The starting design is an 80-residue minibinder that lays a helix and a strand against a two-component sensor histidine kinase from Clostridioides difficile.

Target sequence: MIKGVIENTFSENTNKTSEIEIHNKILKINTFPVEYKKNNTEYIVVLIKDITNDKIVEAKLLRENKMISIGQLASGVAHEIRNPLGIIRNNCYHLKDNVTMEEVNDCVKSIESNVDRASNIITQLVKFCKNIR

Starting binder: NRLRDKYPGFDGLEDLDLPEEVEEVEDQPPPIVAILREFLDIIDEIIEDFVDILREEEEEGVEEEDRIRNLIIIVRNPNQ

The predicted pose of the binder on its target:
Amino acid sequence: MIKGVIENTFSENTNKTSEIEIHNKILKINTFPVEYKKNNTEYIVVLIKDITNDKIVEAKLLRENKMISIGQLASGVAHEIRNPLGIIRNNCYHLKDNVTMEEVNDCVKSIESNVDRASNIITQLVKFCKNIR
Amino acid sequence: NRLRDKYPGFDGLEDLDLPEEVEEVEDQPPPIVAILREFLDIIDEIIEDFVDILREEEEEGVEEEDRIRNLIIIVRNPNQ
Repeated sequence: MIKGVIENTFSENTNKTSEIEIHNKILKINTFPVEYKKNNTEYIVVLIKDITNDKIVEAKLLRENKMISIGQLASGVAHEIRNPLGIIRNNCYHLKDNVTMEEVNDCVKSIESNVDRASNIITQLVKFCKNIR
Repeated sequence: NRLRDKYPGFDGLEDLDLPEEVEEVEDQPPPIVAILREFLDIIDEIIEDFVDILREEEEEGVEEEDRIRNLIIIVRNPNQ
């Protein structure tokens, strides 16, 4: 892991950057070859910095921004879900009356279709929320 | 890959923390490779010590301004 970065810095004579996680700490590793003549690397400087808090803050802010975005869309999502639910309710009210078997079949198909619509809206919202990490 | 750090019950990475070729091949690599592997093993120990210091500072409640956050290691090319 870090051994490969150091070996590559010696062999490629270029700066390298990597991140590793050890025991709940996230370390940023920068390697810098030092040469003087002949394109030979005499030394490598390995700078290691603990960036754990920086990463935690970045992740928290990203999550908060995504939650704010969901909150700003909540009214639109609510309307999208209410539409198929309203259609289902209306079909249920229709089924309480004297209806033909053809009307029963049409109501059942409409109910099933609108259950699927509501389910798809919820699925898309869940997919959006998973991107908050 | 650090899946075990996100999923503590995931044990598929135990042998990846110790590069086996570097640890087990002590006999006849080119001189630069043999010497470099010894230094790399020492560097792993230094990094573990550094992480221990970072965790001790956190457990003891050391103020953010007083915490050690950087480690600098200078590695010399042994063929010089």

Nothing here was measured in a lab: the structures and all effects on binding are a model's predictions.

The binder's C-terminal stretch pairs, backbone to backbone, with the target strand running from Glu42 to Asp50. Beside it, the binder's third helix sets Leu40, Ile43, Ile47, Phe50 and Val51 against a hydrophobic patch that includes target Ile2, Ile6, Ile22 and Ile48. Acidic residues on that helix form salt bridges with target Lys3 and Lys25. Each step below makes a few replacements in the best design so far.

What does V22K+R76Y do to this design? It leaves the prediction about the same. Binder position 22, in the second helix, has no steady contact as either valine or lysine. On the pairing strand, Tyr76 rests against target Tyr43 just as the arginine did, which suggests that a ring or a long side chain can supply that contact. The starting design stays.

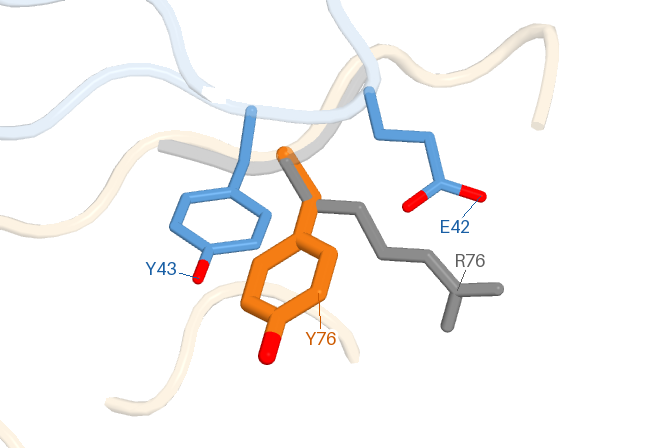
R76Y beside target Glu42 and Tyr43, with the old side chain gray, the new one orange and target residues blue. Only one of the repeated predictions is pictured each time, with dashes for its possible hydrogen bonds; the description keeps to bonds found in a majority of the models.

How does E64V+V75D+R76K fare? It is predicted to bind worse, with no reliable placement on the target, and is dropped. Binder Glu64 only grazed target Asn53, and Arg76 lay against target Tyr43. Val75 touched target Phe10 while its backbone bonded to target Ile44. Aspartate there is the likeliest culprit, since it puts a charge beside a nonpolar ring and is a poor strand former, though its effect is not isolated.

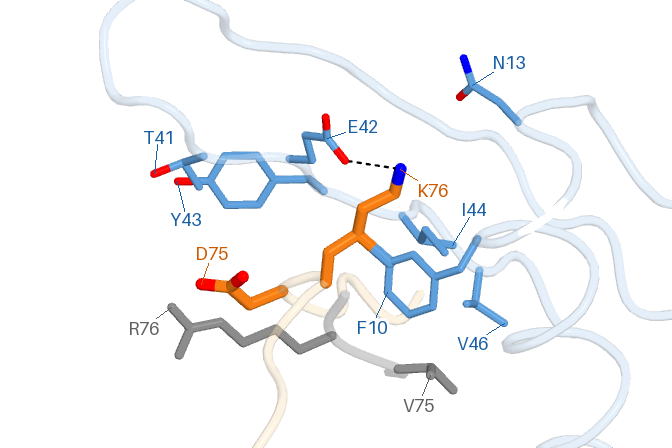
V75D and R76K, with target residues including Phe10, Tyr43 and Ile44.

What about D17P+R55I+N79H? The predicted effect is large and positive, and this becomes the best design so far. Asp17, in a binder loop, had no steady contact, but Pro17 nestles against target Val34, Tyr36 and Tyr43 and makes a backbone hydrogen bond to Tyr43. Its neighbors join in, with Leu16 reaching target Tyr43 and Pro19 reaching target Phe32 and Val45.

On the third helix, Ile55 keeps arginine's contacts with target His23 and Lys25, while binder position 79 stays free. A few contacts with the target's helix are lost. Credit cannot be divided, but a stiffer, less polar loop plausibly suits this aromatic face of the target's sheet.

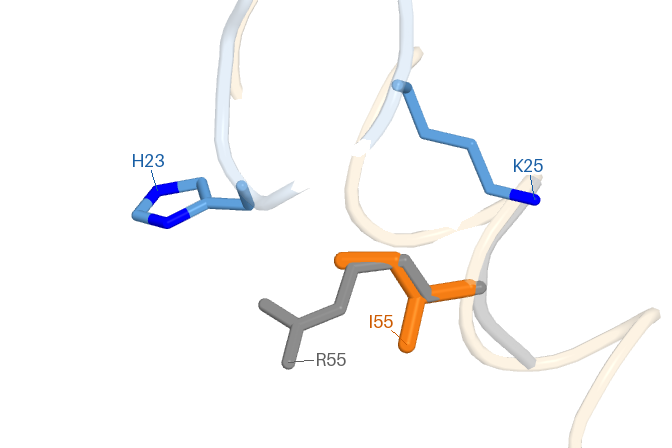
R55I beside target His23 and Lys25.

Where does P19E+I55T+Q80E lead? It underperforms badly in silico and is discarded. Pro19 covered target Phe32, Val34 and Val45, whereas glutamate makes no lasting contact, and nearby loop contacts go too. Thr55 only brushes target Lys25. At the binder's tip, Glu80 gains a hydrogen bond to target Asn40 but sits near the like charge of Glu42, glutamine's former partner. Lost packing and repulsion may both contribute.

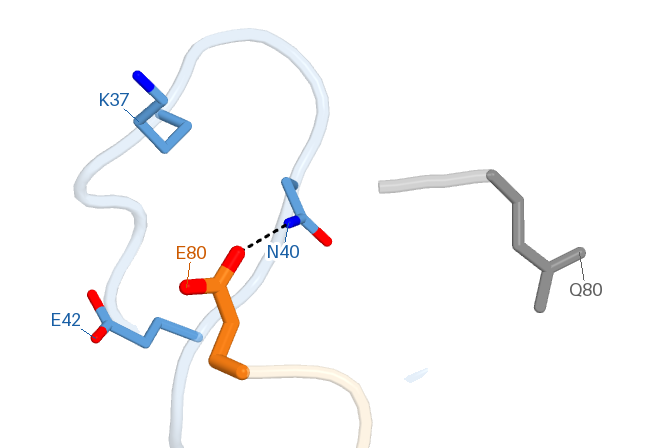
Q80E near target Lys37, Asn40 and Glu42, with the old binder laid onto the new pose.

What happens with L18P+R69Q+V75I+R76K? This variant is predicted to bind far worse and is not kept. Gln69 preserves the backbone bond to target Asp50, Lys76 remains marginal, and Ile75 adds contacts with target Ile6 and Phe10. However, the binder shifts, Pro18 loses leucine's light touch on target Val45, and the surrounding loop gives up contacts with target Tyr43 and Phe32. Three prolines in a row may force an unsuitable loop shape.

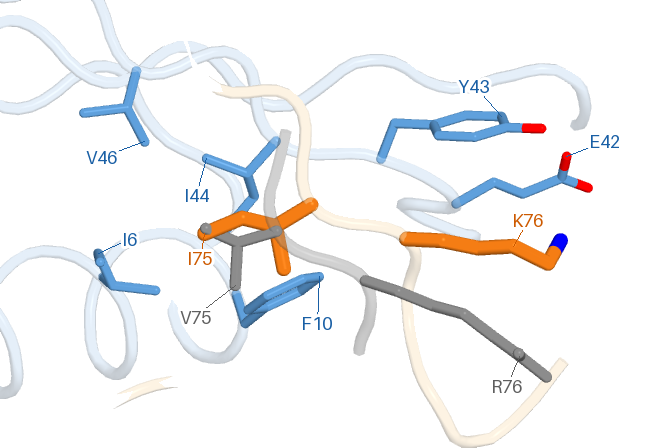
V75I and R76K, with target residues including Ile6, Phe10 and Tyr43.

How does L13I+I73V compare? It is inferior by the score, so the best design so far stands. Binder loop position 13 has no steady contact before or after, and Val73 keeps the strand's backbone bond to target Val46. The losses lie elsewhere, including Pro17's hydrogen bond to target Tyr43 and Ile55's contact with target Lys25. Contacts at the replaced positions do not explain the result.

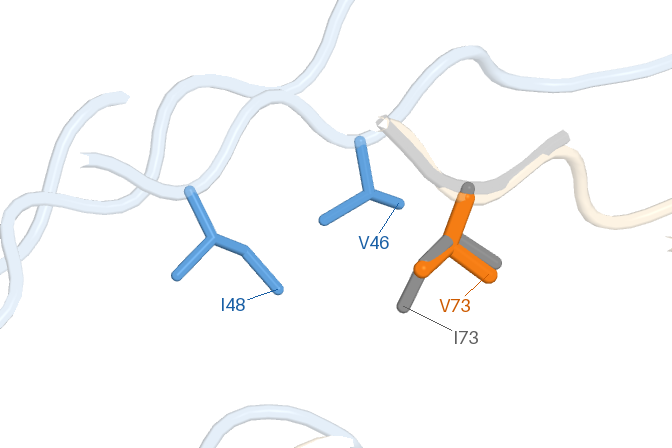
I73V beside target Val46 and Ile48.

What comes of L40M+I43H+E48Q+L54R, all in the third helix? The predicted effect is strongly negative, no dependable complex emerges, and the set is dropped. Leu40 had rested on target Ile6, with Ile43 at the edge of the same patch. Glu48 hydrogen-bonded to target His23, and Leu54 lay against target Lys25 and Asp50. Histidine may be too polar for its site, and arginine may repel the lysine.

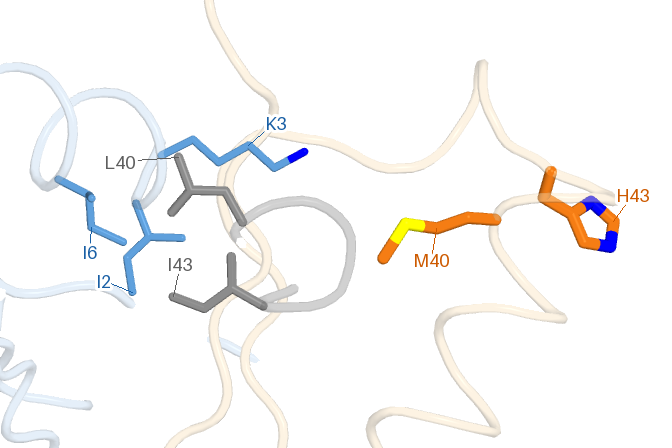
L40M and I43H near target Ile2, Lys3 and Ile6, with the variant laid onto the earlier pose.

And P30I+E38A+I47V+I55R? It is far inferior by the score, cannot be placed with confidence, and is set aside. Binder loop positions 30 and 38 had no steady contacts. Ile47 touched target Ile2 and Ile48, a site that valine may underfill. Arg55 returns a positive charge to the neighborhood of target Lys25, but the starting design docked with that arginine, so it is unlikely to be the whole explanation.

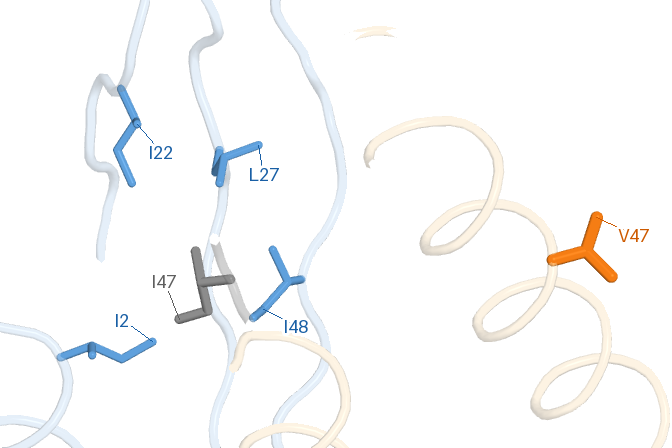
I47V among target Ile2, Ile22, Leu27 and Ile48, with the variant laid onto the earlier pose.

What is the effect of E20P+P30V+E63P+I73V? The variant is predicted to bind better, and all four replacements carry forward. Binder positions 20, 30 and 63 have no steady contacts before or after, and Val73 retains the backbone bond to target Val46. Elsewhere, binder Leu13 now reaches target Tyr36 and Tyr43, and Asp15 also meets Tyr36.

Proline at the start of the second helix might help position that loop. I73V and the same lost contacts appeared in the weaker L13I+I73V variant, so the accompanying replacements probably make the difference.

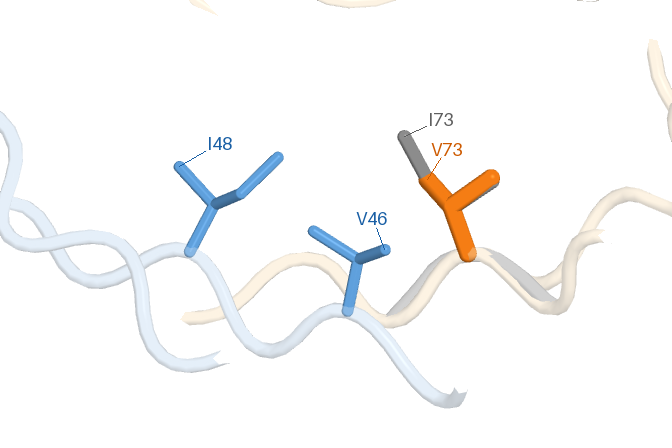
I73V with target Val46 and Ile48.

How does E38R+D44E turn out? It underperforms by a wide margin in silico and is left behind. Binder position 38 stays off the target. On the third helix, Glu44 forms a salt bridge with target Lys3, where aspartate had no steady contact in the best design so far. Meanwhile, binder Leu13 loses target Tyr43, and Asp15 loses target Tyr36 and a salt bridge to Lys38. The new charge pair apparently cannot make up for a loosened loop.

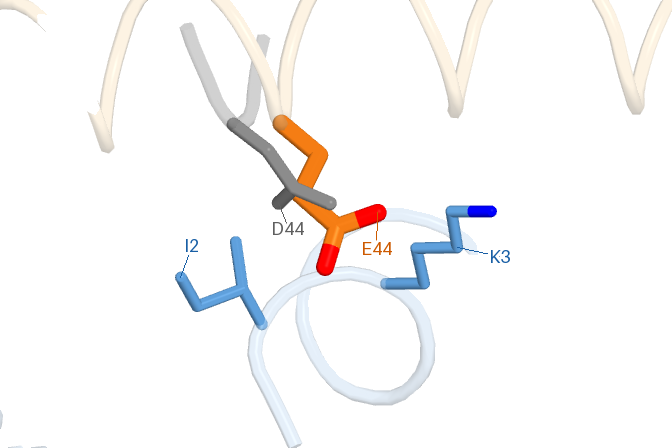
D44E beside target Ile2 and Lys3.

What does V51F+N70R+I74V+V75R bring? Predicted binding is far worse, with no trustworthy arrangement of the two proteins, so nothing is kept. Binder Val51 fitted against target Ile22 and His23, where phenylalanine may be too bulky. On the strand, Asn70 was peripheral, Ile74 touched target Tyr43, and Val75 met target Ile6 and Phe10. As with aspartate earlier, a charge at position 75 seems ill suited to these nonpolar partners.

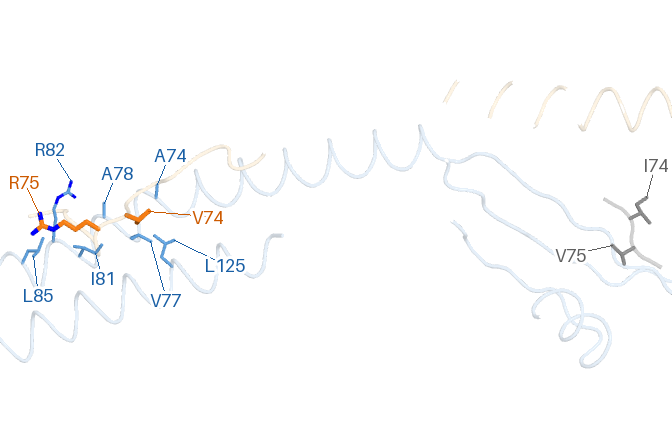
V75R and I74V, with the variant laid onto the earlier pose and target residues including Val77, Ile81 and Leu85.

Where does L16Y+E21T+E58L+P78A land? Its predicted effect is strongly negative, its position on the target is uncertain, and it is rejected. Every replaced residue had a target partner: Leu16 had Val34 and Tyr36, Glu21 had Phe32, and Pro78 had Phe10. Glu58 formed a salt bridge with target Lys25, which leucine cannot make. Tyrosine may also crowd the loop, but the causes cannot be separated.

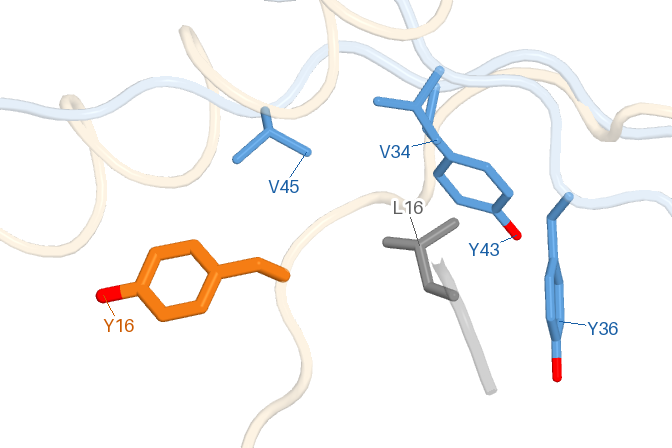
L16Y near target Val34, Tyr36, Tyr43 and Val45, with the variant laid onto the earlier pose.

What about E23R+I74V? This pair outperforms the best design so far in silico and is adopted. Position 23, in the binder's second helix, remains out of steady contact, and Val74 touches target Tyr43 as isoleucine did. Elsewhere, binder Arg37 gains a salt bridge to target Glu7 and leans on target Phe10, and Leu40 also reaches Glu7, while binder Leu13 and Pro78 each give up a contact. The benefit looks indirect, and neither replacement's own contacts account for it.

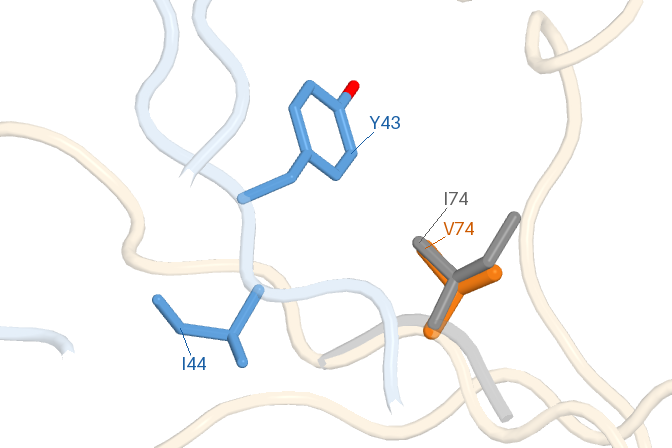
I74V beside target Tyr43 and Ile44.

How does L16Y+P17F+L54D do? It is far inferior by the score, finds no convincing placement, and is dropped. Binder Leu16 had fitted among target Val34, Tyr36 and Tyr43, with Pro17 also on Val34. Two large rings may not fit there, and the loop loses proline's stiffness. On the third helix, Asp54 puts a negative charge where leucine met target Lys25 and Asp50, possibly repelling the latter.

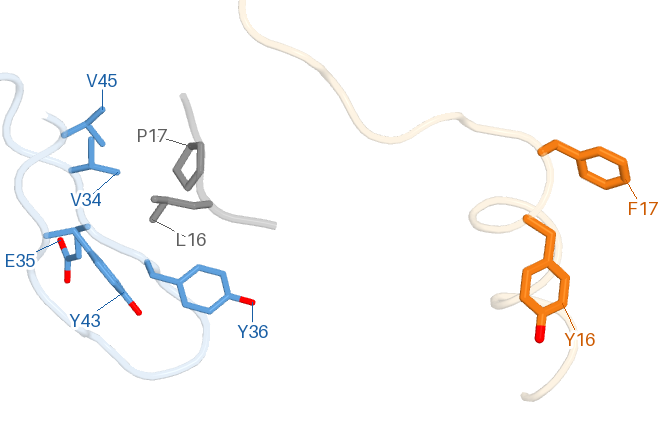
L16Y and P17F near target Val34, Tyr36 and Tyr43, with the variant laid onto the earlier pose.

What follows from F10M+L40A+R69E? The variant is predicted to bind worse and is not carried on. The binder's own Phe10 rested on target Tyr43, a contact methionine does not hold. Leu40 spanned target Lys3, Ile6 and Glu7, while the small alanine only skims Lys3. Glu69 keeps the backbone bond to target Asp50, so lost packing is the simpler explanation.

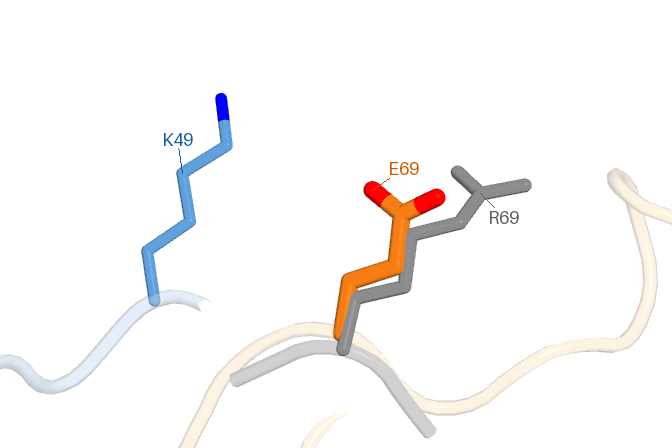
R69E beside target Lys49.

How does D15E+P20E+P31A compare? The predicted effect is roughly neutral, and the best design so far is retained. Binder Asp15 lay on target Tyr36 and formed a salt bridge with Lys38, whereas Glu15 hydrogen-bonds to Tyr36, perhaps an even trade. Binder positions 20 and 31 stay clear of the target. Since Pro20 is undone here with no evident net cost, it does not appear essential.

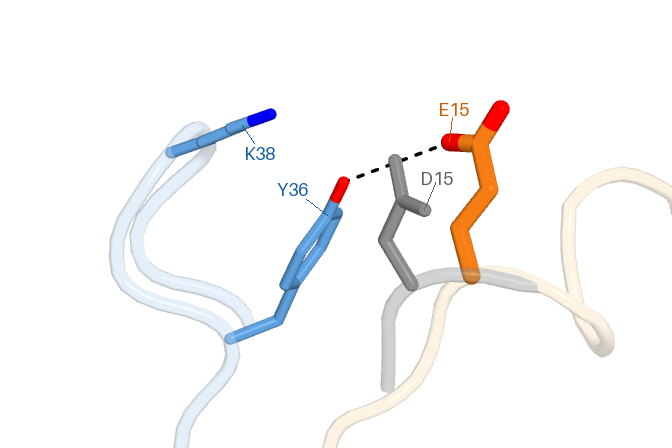
D15E beside target Tyr36 and Lys38.

What does D15Y+E21R do? It underperforms heavily in silico and is discarded. Tyr15 keeps neither aspartate's contact with target Tyr36 nor its salt bridge to Lys38. Arg21 still lies on target Phe32, but binder Arg37 lets go of target Glu7 and Phe10. Position 15 may prefer an acid to a bulky ring, although the charge reversal at position 21 could matter too.

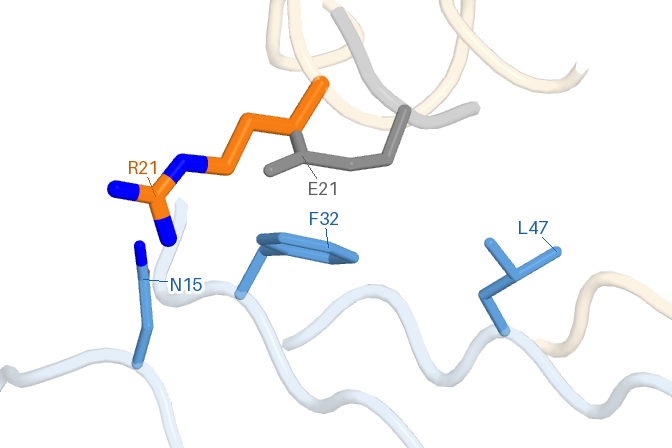
E21R near target Asn15, Phe32 and Leu47.

The best design overall carries D17P+E20P+E23R+P30V+R55I+E63P+I73V+I74V+N79H. It is predicted to bind far better than the start, and its interface is modelled with confidence.

Final binder: NRLRDKYPGFDGLEDLPLPPEVREVEDQPVPIVAILREFLDIIDEIIEDFVDILIEEEEEGVPEEDRIRNLIVVVRNPHQ

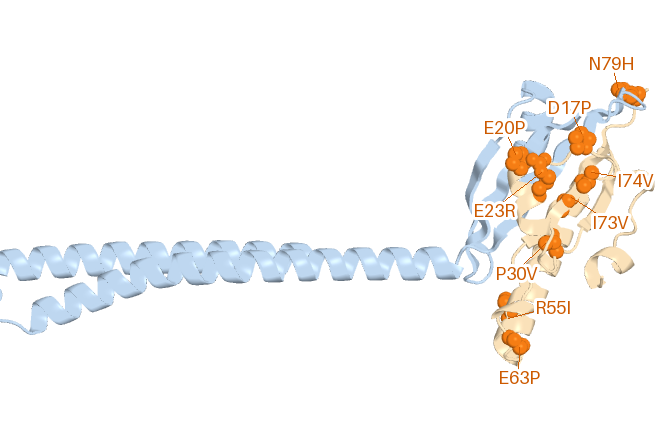
The final complex, with the target pale blue, the binder pale orange and side chains that differ from the start as orange spheres.

The predictions favor a binder that holds this target in three places. One is a strand paired with the target's sheet through the backbones of binder residues 69, 71, 73, 75 and 77, with a small nonpolar side chain at 75 facing target Phe10. Another is a helix whose Leu40, Ile43, Ile47, Phe50, Val51 and Leu54 form a hydrophobic face. Around it, binder Asp41, Glu58 and Arg37 meet the opposite charges of target Lys3, Lys25 and Glu7.

The third, whose arrival accompanies the largest predicted gain, is a loop covering target Phe32, Val34, Tyr36 and Tyr43. Here the predictions favor compact nonpolar residues in the binder, namely Leu16, Pro17 and Pro19, supported by its Phe10 and Leu13 and an acid at 15.

Because replacements came in groups, the cautions are inferences. The predictions disfavor variants with a charge at binder position 19, 54 or 75, large rings at 15 to 17, or smaller side chains at 40 and 47. They also disfavor gaining a contact elsewhere at the price of the loop's hold on the sheet.